The target was a bacterial regulatory protein, possibly a single domain of it.

Target sequence: MLNIGYGNIVPLNRIIAIVSSDSAPIKRMIHEGQKTGKLVDATYGRKTRSVVITDSGHIVLSAFTADSLAKRADGSYNESNSRKSDD

Starting minibinder sequence: MSENAKLLLEATKEEAEEVKKTGSKDDKKSLRSLRKDLVKFSPKASKENKKVLKKIIKIIDEALKIADELDN

Here is the predicted structure of the unmutated complex.
Amino acid sequence: MLNIGYGNIVPLNRIIAIVSSDSAPIKRMIHEGQKTGKLVDATYGRKTRSVVITDSGHIVLSAFTADSLAKRADGSYNESNSRKSDD
Amino acid sequence: MSENAKLLLEATKEEAEEVKKTGSKDDKKSLRSLRKDLVKFSPKASKENKKVLKKIIKIIDEALKIADELDN
């Protein structure tokens, strides 16, 4: 499972790609997702920086960069149950 | 092939055709950004999705090569 922030969790094996939101092909996919009701806005009012493209038909908008999300999808870093916030 | 894999492929093909026609610097930069992200994610992708990503990357590379050869 990949935590894409703000309580949104996506199974890694259901992800086609994690990409920046600034390319023309991705902007088109965002538009299509809006039209078909398949867009999940996980930005919580922040600027969209990346898109998680799933194979279930949904597209998830994130305020995290594609690099940041890709690092979390590394698979060697288990962040989902330990935020290292216990001082 | 999933619906979003088809959409990504189709959207990339459309942008690739535009870039091959115009050689636009902004459109080339757009495809390079997408290519970079797909290359980074490909090792993490499922076997089926990796095949789709490689196809998309190839389409981008061919379009950028042609666009770089254009007399704009």

All structures and binding effects described here were computed, and it would take experiments to confirm them.

Step 1 made the binder mutations K28R+S33L+F41W in helix 2. K28 had no steady contact, S33 hydrogen-bonded to target D22, and F41 lay against target L12, I15, I16, A17 and I18. Predicted affinity increased, and this became the running best. L33 rested on target S20 and D22, while W41 traded target I16 for A73. The larger ring may have spanned this hydrophobic patch better, though its effect was not isolated.

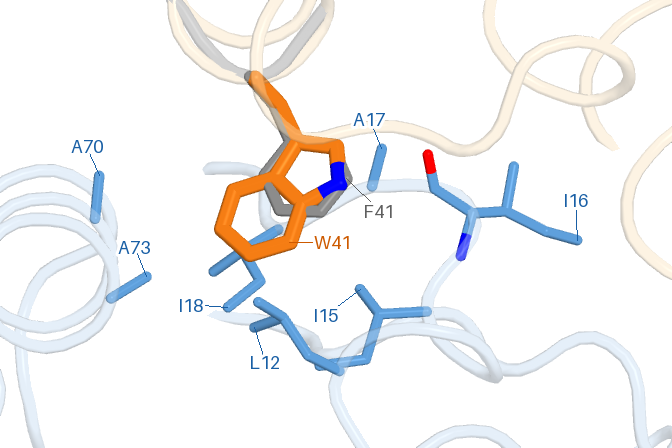
F41W near target L12, I15, I18 and A73, with the old side chain gray, the new one orange and target residues blue. These views use one predicted model apiece and draw its polar contacts as dashes; the discussion ignores those that don't recur across predictions.

Step 2 tried A5I+L34V. A5 in helix 1 grazed target I16, and L34 in helix 2 touched target V19, P25 and I26. Predicted binding was weaker, so both mutations were dropped. I5 settled against target I16, but V34 kept only P25, probably being too short to cover the hydrophobic surface that leucine reached.

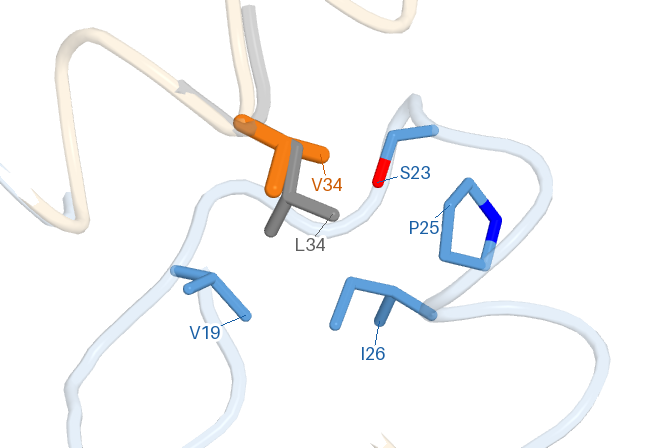
L34V beside target V19, P25 and I26.

In step 3, K40T+S42A+D71A, only K40 had steady contacts beforehand, forming a salt bridge with target D67 and touching A70. Predicted affinity was about the same, and the running best stayed. T40 lost the bridge, but binder K36 paired with target D67 instead, which may have compensated.

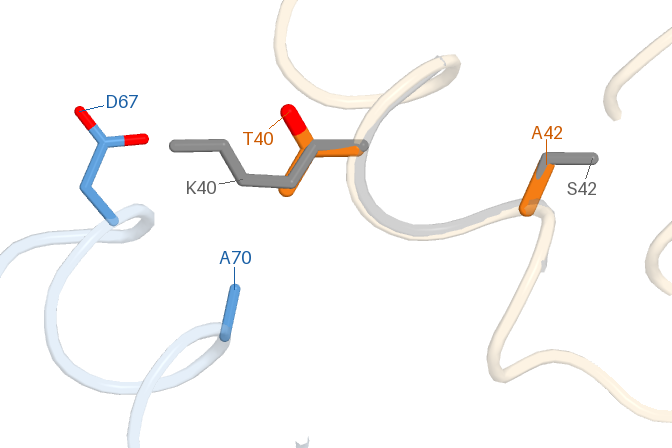
K40T+S42A with target D67 and A70.

Step 4 combined L7E+L34M+K44W. L7 touched target E32, L34 covered target V19, P25 and I26, and K44 lay along target A70 and A73 while bridging to D74. The variant was a poorer predicted binder and was set aside. E7 paired with target K38, M34 exchanged target I26 for S23, and W44 reached target Y77 but gave up the salt bridge. That loss, or binder N4 losing its hydrogen bond to target G57, may have outweighed the gains.

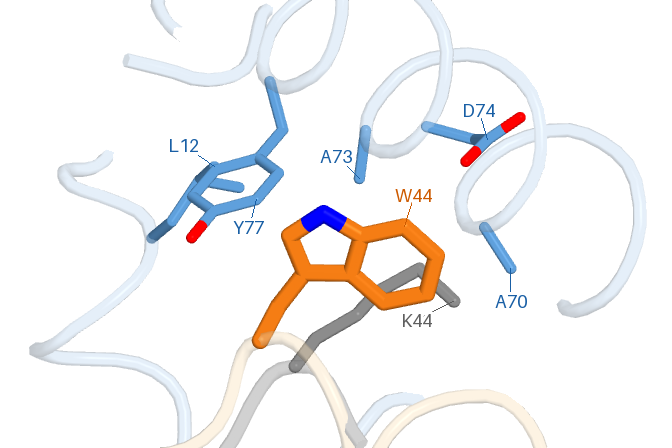
K44W near target A73, D74 and Y77.

Step 5 introduced L8Y+A11K+D37H. In helix 1, L8 touched target M29 and A11 touched target P25 and R28. In helix 2, D37 met target V19 and hydrogen-bonded to the S20 backbone. Predicted affinity was far lower, and nothing was kept. Y8 added target I26 and I53, but K11 put a positive charge beside target R28, and H37 lost the backbone bond. Binder S30 and L33 also lost contacts, suggesting that the bulkier residues had unseated helix 2.

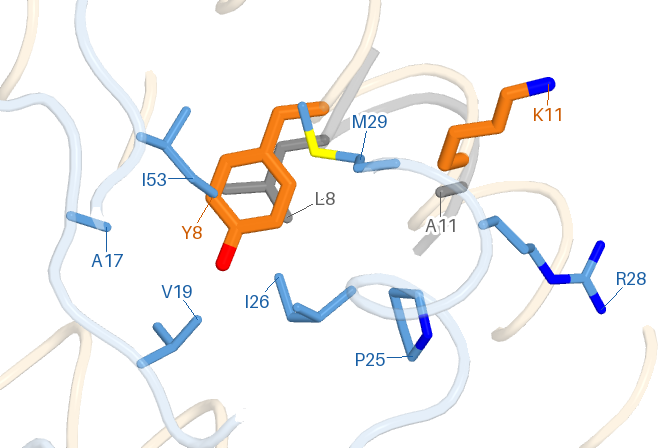
L8Y+A11K among target I26, R28, M29 and I53.

Step 6 tested N4T+K40T+W41L. N4, early in helix 1, hydrogen-bonded to the backbone of target T54, G57 and H58. K40 bridged to target D67, and W41 covered its hydrophobic patch. The set was predicted to diminish binding and was discarded. T4 bonded only to target T54, and L41 touched only target I18. Binder K36 again took over from K40, so positions 4 and 41 were the likelier causes.

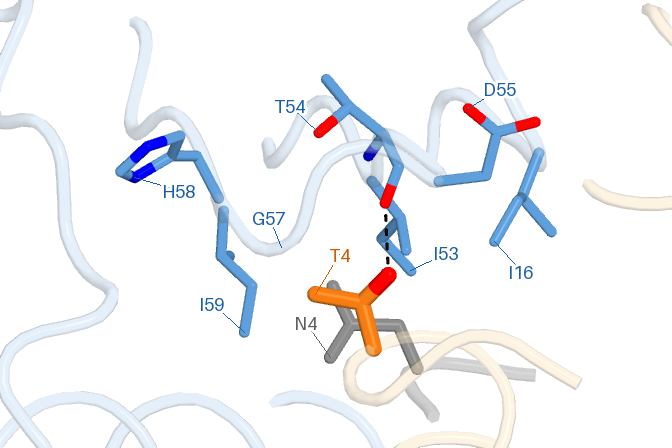
N4T beside target T54, G57, H58 and I59.

Step 7 made D37S+K40T+K55L. D37 held the target S20 backbone and K40 paired with target D67, while K55 in helix 3 had no steady partner. Predicted affinity decreased, leaving the running best in place. S37 still touched target V19 but lost the hydrogen bond, and this time nothing replaced the salt bridge. Losing both polar links plausibly loosened helix 2.

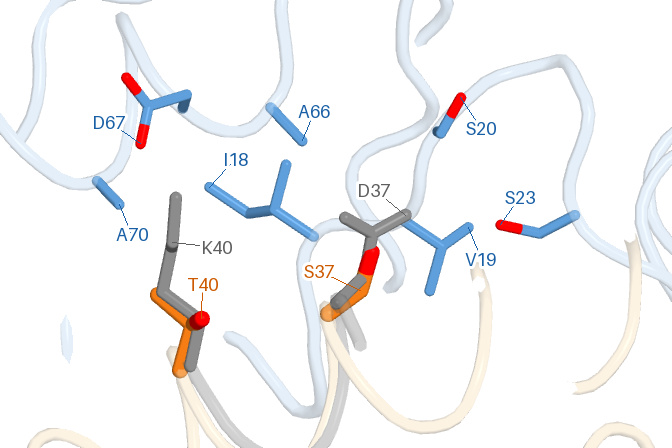
D37S+K40T with target V19, S20, D67 and A70.

Step 8, E18I+S46T, changed a helix 1 residue and a loop residue, neither in steady contact with the target. Predicted binding was stronger, and both mutations were carried forward. T46 now leaned on target N13, whereas binder I18 still had no steady contact. Threonine's extra methyl group may have extended the interface, but the mutations were not tested separately.

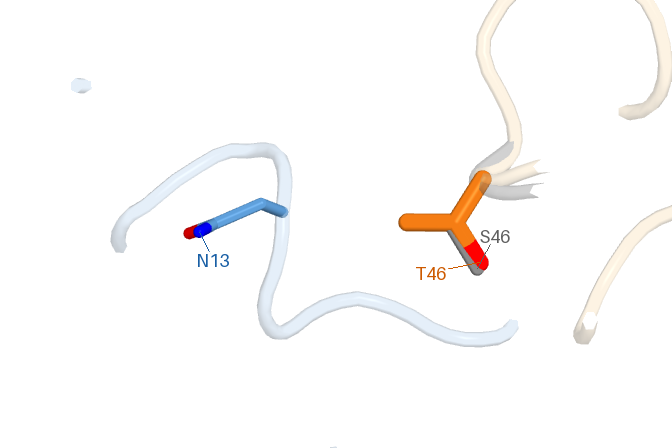
S46T next to target N13.

Step 9 applied N4L+S30Y+L53Y. N4 bonded to the backbone of target T54, G57 and H58, and S30 to that of target A24. L53 in helix 3 skimmed target I16 and A17. This was a much poorer predicted binder and was not kept. Y53 gained a bond to the target I16 backbone, but L4 and Y30 made no hydrogen bonds to the target. Leucine's side chain cannot form them, so it probably left target backbone groups covered and unsatisfied.

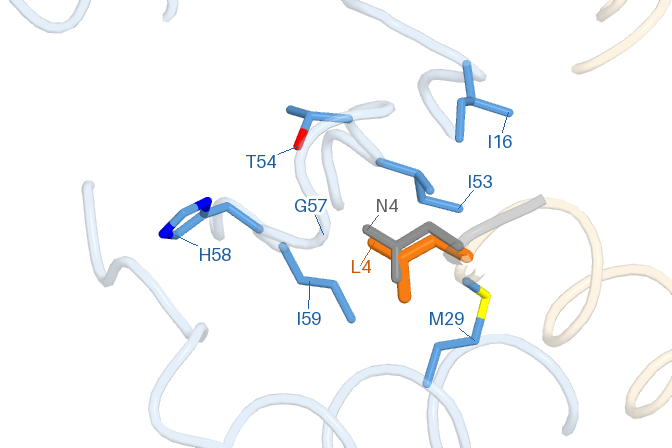
N4L among target I53, T54, G57 and H58.

Step 10 tried L8Y+L33F+L53Q. L8 touched target M29, L33 lay on target S20 and D22, and L53 only brushed target I16 and A17. Predicted affinity decreased sharply, and the set was dropped. Y8 spread onto target I16, I26 and I53, Q53 bonded to the target I16 backbone, and F33 had no steady contact. As in step 5, tyrosine at position 8 came with lost contacts at position 33, so it may have wedged the surfaces apart.

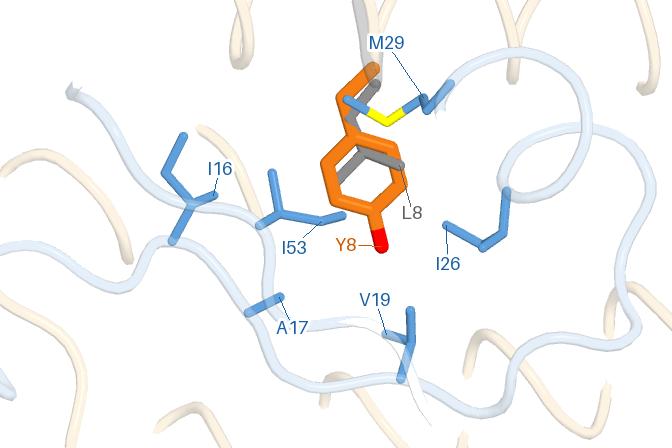
L8Y with target I16, I26, M29 and I53.

Step 11 was A11M+W41M. A11 touched target P25 and had a backbone hydrogen bond with R28, while W41 spanned target L12, I15, A17, I18, A70 and A73. Predicted binding weakened, and the running best stood. M11 lay against target P25, R28 and M29, but M41 reached only target I15, I16 and A17. A slim, flexible chain seemed a poor substitute for the broad ring.

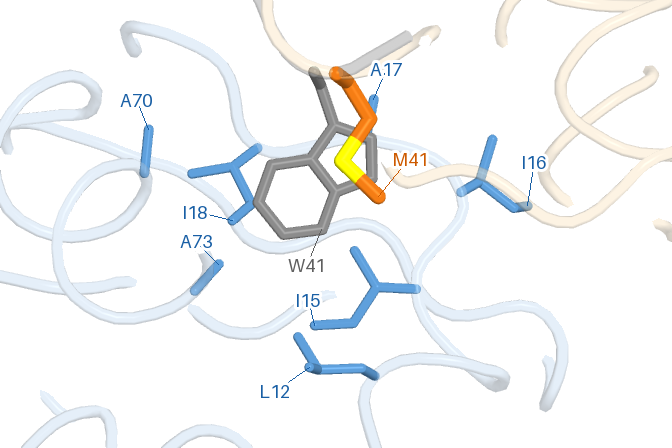
W41M near target L12, I15, A17, I18 and A73.

Step 12 combined T12A+D37P+L53F. T12 grazed target P25, D37 bonded to the target S20 backbone, and L53 lightly met target I16 and A17. Predicted binding was far weaker, so none was retained. A12 changed little and F53 made fuller contact, but P37 lost the hydrogen bond. Proline probably distorted helix 2, since binder L33, L34 and K40 also lost contacts.

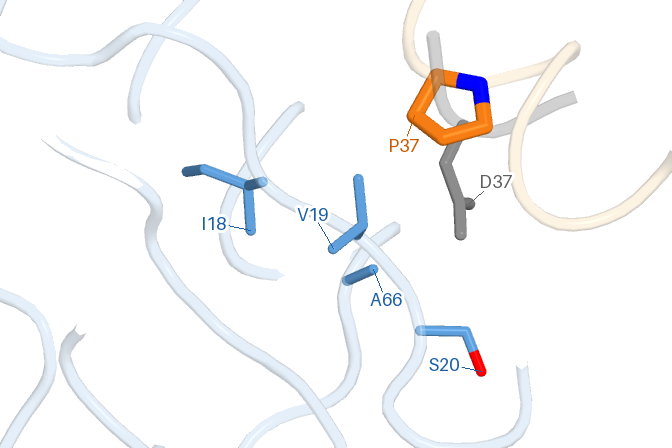
D37P beside target V19 and S20.

Step 13 introduced A11E+D27A+D68E. A11 sat by target P25 and R28, whereas D27 and D68 had no steady partners. The set was predicted to boost binding and became the running best. E11 formed a salt bridge with target R28, as did binder E15, while A27 and E68 stayed off the interface. Charge pairing around the arginine was the likeliest explanation, though E11 was not tested alone.

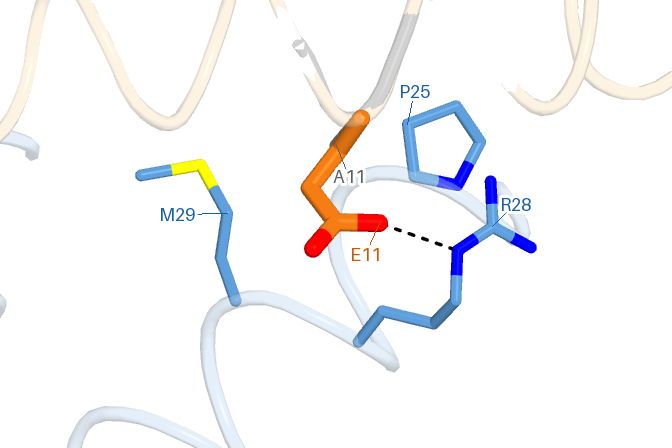
A11E with target P25, R28 and M29.

Step 14 tested E11A+L31F. E11 bridged to target R28, and L31 in helix 2 just reached target P25. Predicted affinity was lower, and the pair was rejected. F31 made firmer contact with target P25, but A11 lost target R28, and binder L7 and S30 lost contacts too. This fitted a useful role for the salt bridge, although the phenylalanine might also have hurt.

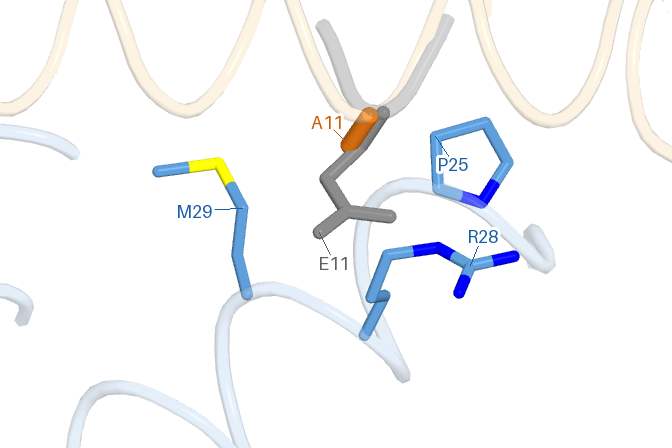
E11A with target P25, R28 and M29.

Step 15 placed N4Q+A5V+L7H in helix 1. N4 held the backbone of target T54, G57 and H58, A5 grazed target I16, and L7 touched target M29 and E32. The result was a poorer predicted binder and went no further. V5 met target I16 and H7 kept leucine's partners, but Q4 bonded only to target G57. Glutamine's extra methylene probably carried the amide out of position.

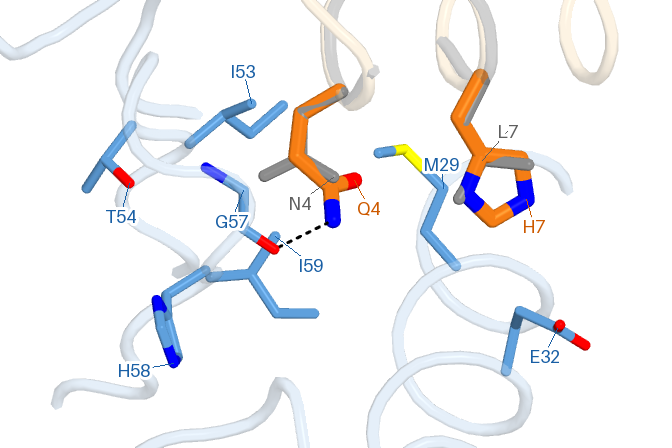
N4Q+L7H near target M29, E32, T54, G57 and H58.

Step 16 made E11Y+D37G+N49K. E11 paired with target R28, D37 bonded to target S20, and N49 in helix 3 touched target I16. Predicted affinity was essentially unchanged, so the running best remained. Y11 lay on target P25, R28 and M29 without a salt bridge, and G37 lost the hydrogen bond. K49 bridged to target D55 and bonded to the target N13 backbone, gains that may have offset those losses.

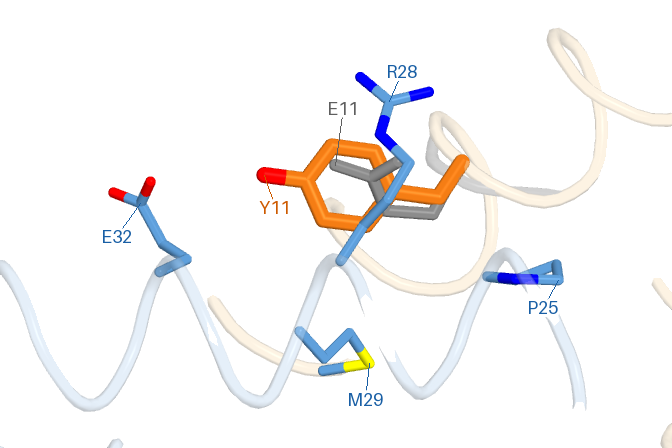
E11Y beside target P25, R28 and M29.

Step 17 tried E11Q+L38M+L53F. E11 bridged to target R28, L38 skimmed target A17 and V19, and L53 skimmed target I16 and A17. Predicted binding was weaker, and the set was dropped. Q11 replaced the salt bridge with a neutral hydrogen bond, M38 stayed marginal, and F53 made fuller contact, while binder L8, L33 and L34 lost contacts. Either the missing charge or crowding by F53 could have been responsible.

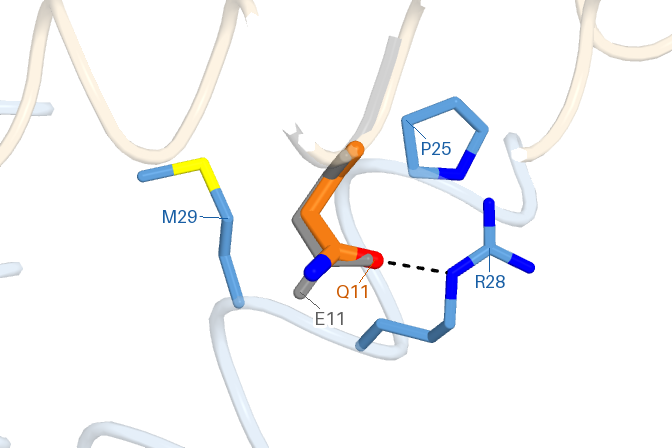
E11Q beside target P25, R28 and M29.

The overall best design came from step 13 and carried A11E+E18I+D27A+K28R+S33L+F41W+S46T+D68E. Its predicted affinity was far higher than that of the start, and its interface was modelled with confidence.

Final sequence: MSENAKLLLEETKEEAEIVKKTGSKDARKSLRLLRKDLVKWSPKATKENKKVLKKIIKIIDEALKIAEELDN

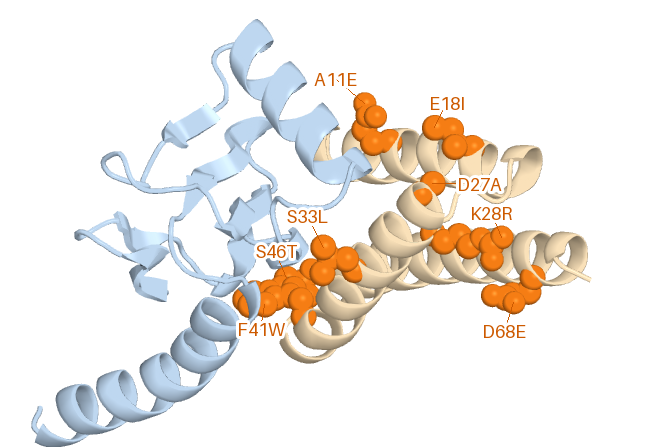
The final complex, with the target pale blue, the binder pale orange and the side chains that differ from the start as orange spheres.

The predictions favored a binder with hydrophobic contacts flanked by well-placed polar ones, although combined mutations left each position's role an inference. In helix 1, they favored asparagine at position 4 for the backbone of target T54, G57 and H58, leucine at 8 against target M29 and I53, and glutamates at 11, 14 and 15 around target R28. In helix 2, they favored leucine at 33 on target S20 and D22, leucine at 34 across target V19, P25 and I26, and tryptophan at 41 on target L12, I15, A17, I18 and A73. Binder S30 and D37 supplied hydrogen bonds to the target backbone, K40 and K44 paired with target D67 and D74, and T46 met target N13.

The predictions disfavored designs that replaced binder N4 or L34, shrank W41, or put tyrosine at 8, lysine at 11, proline at 37 or an aromatic ring at 53. Extra contacts from bulkier side chains often came with losses elsewhere, and removing a salt bridge was tolerated only in designs where another formed.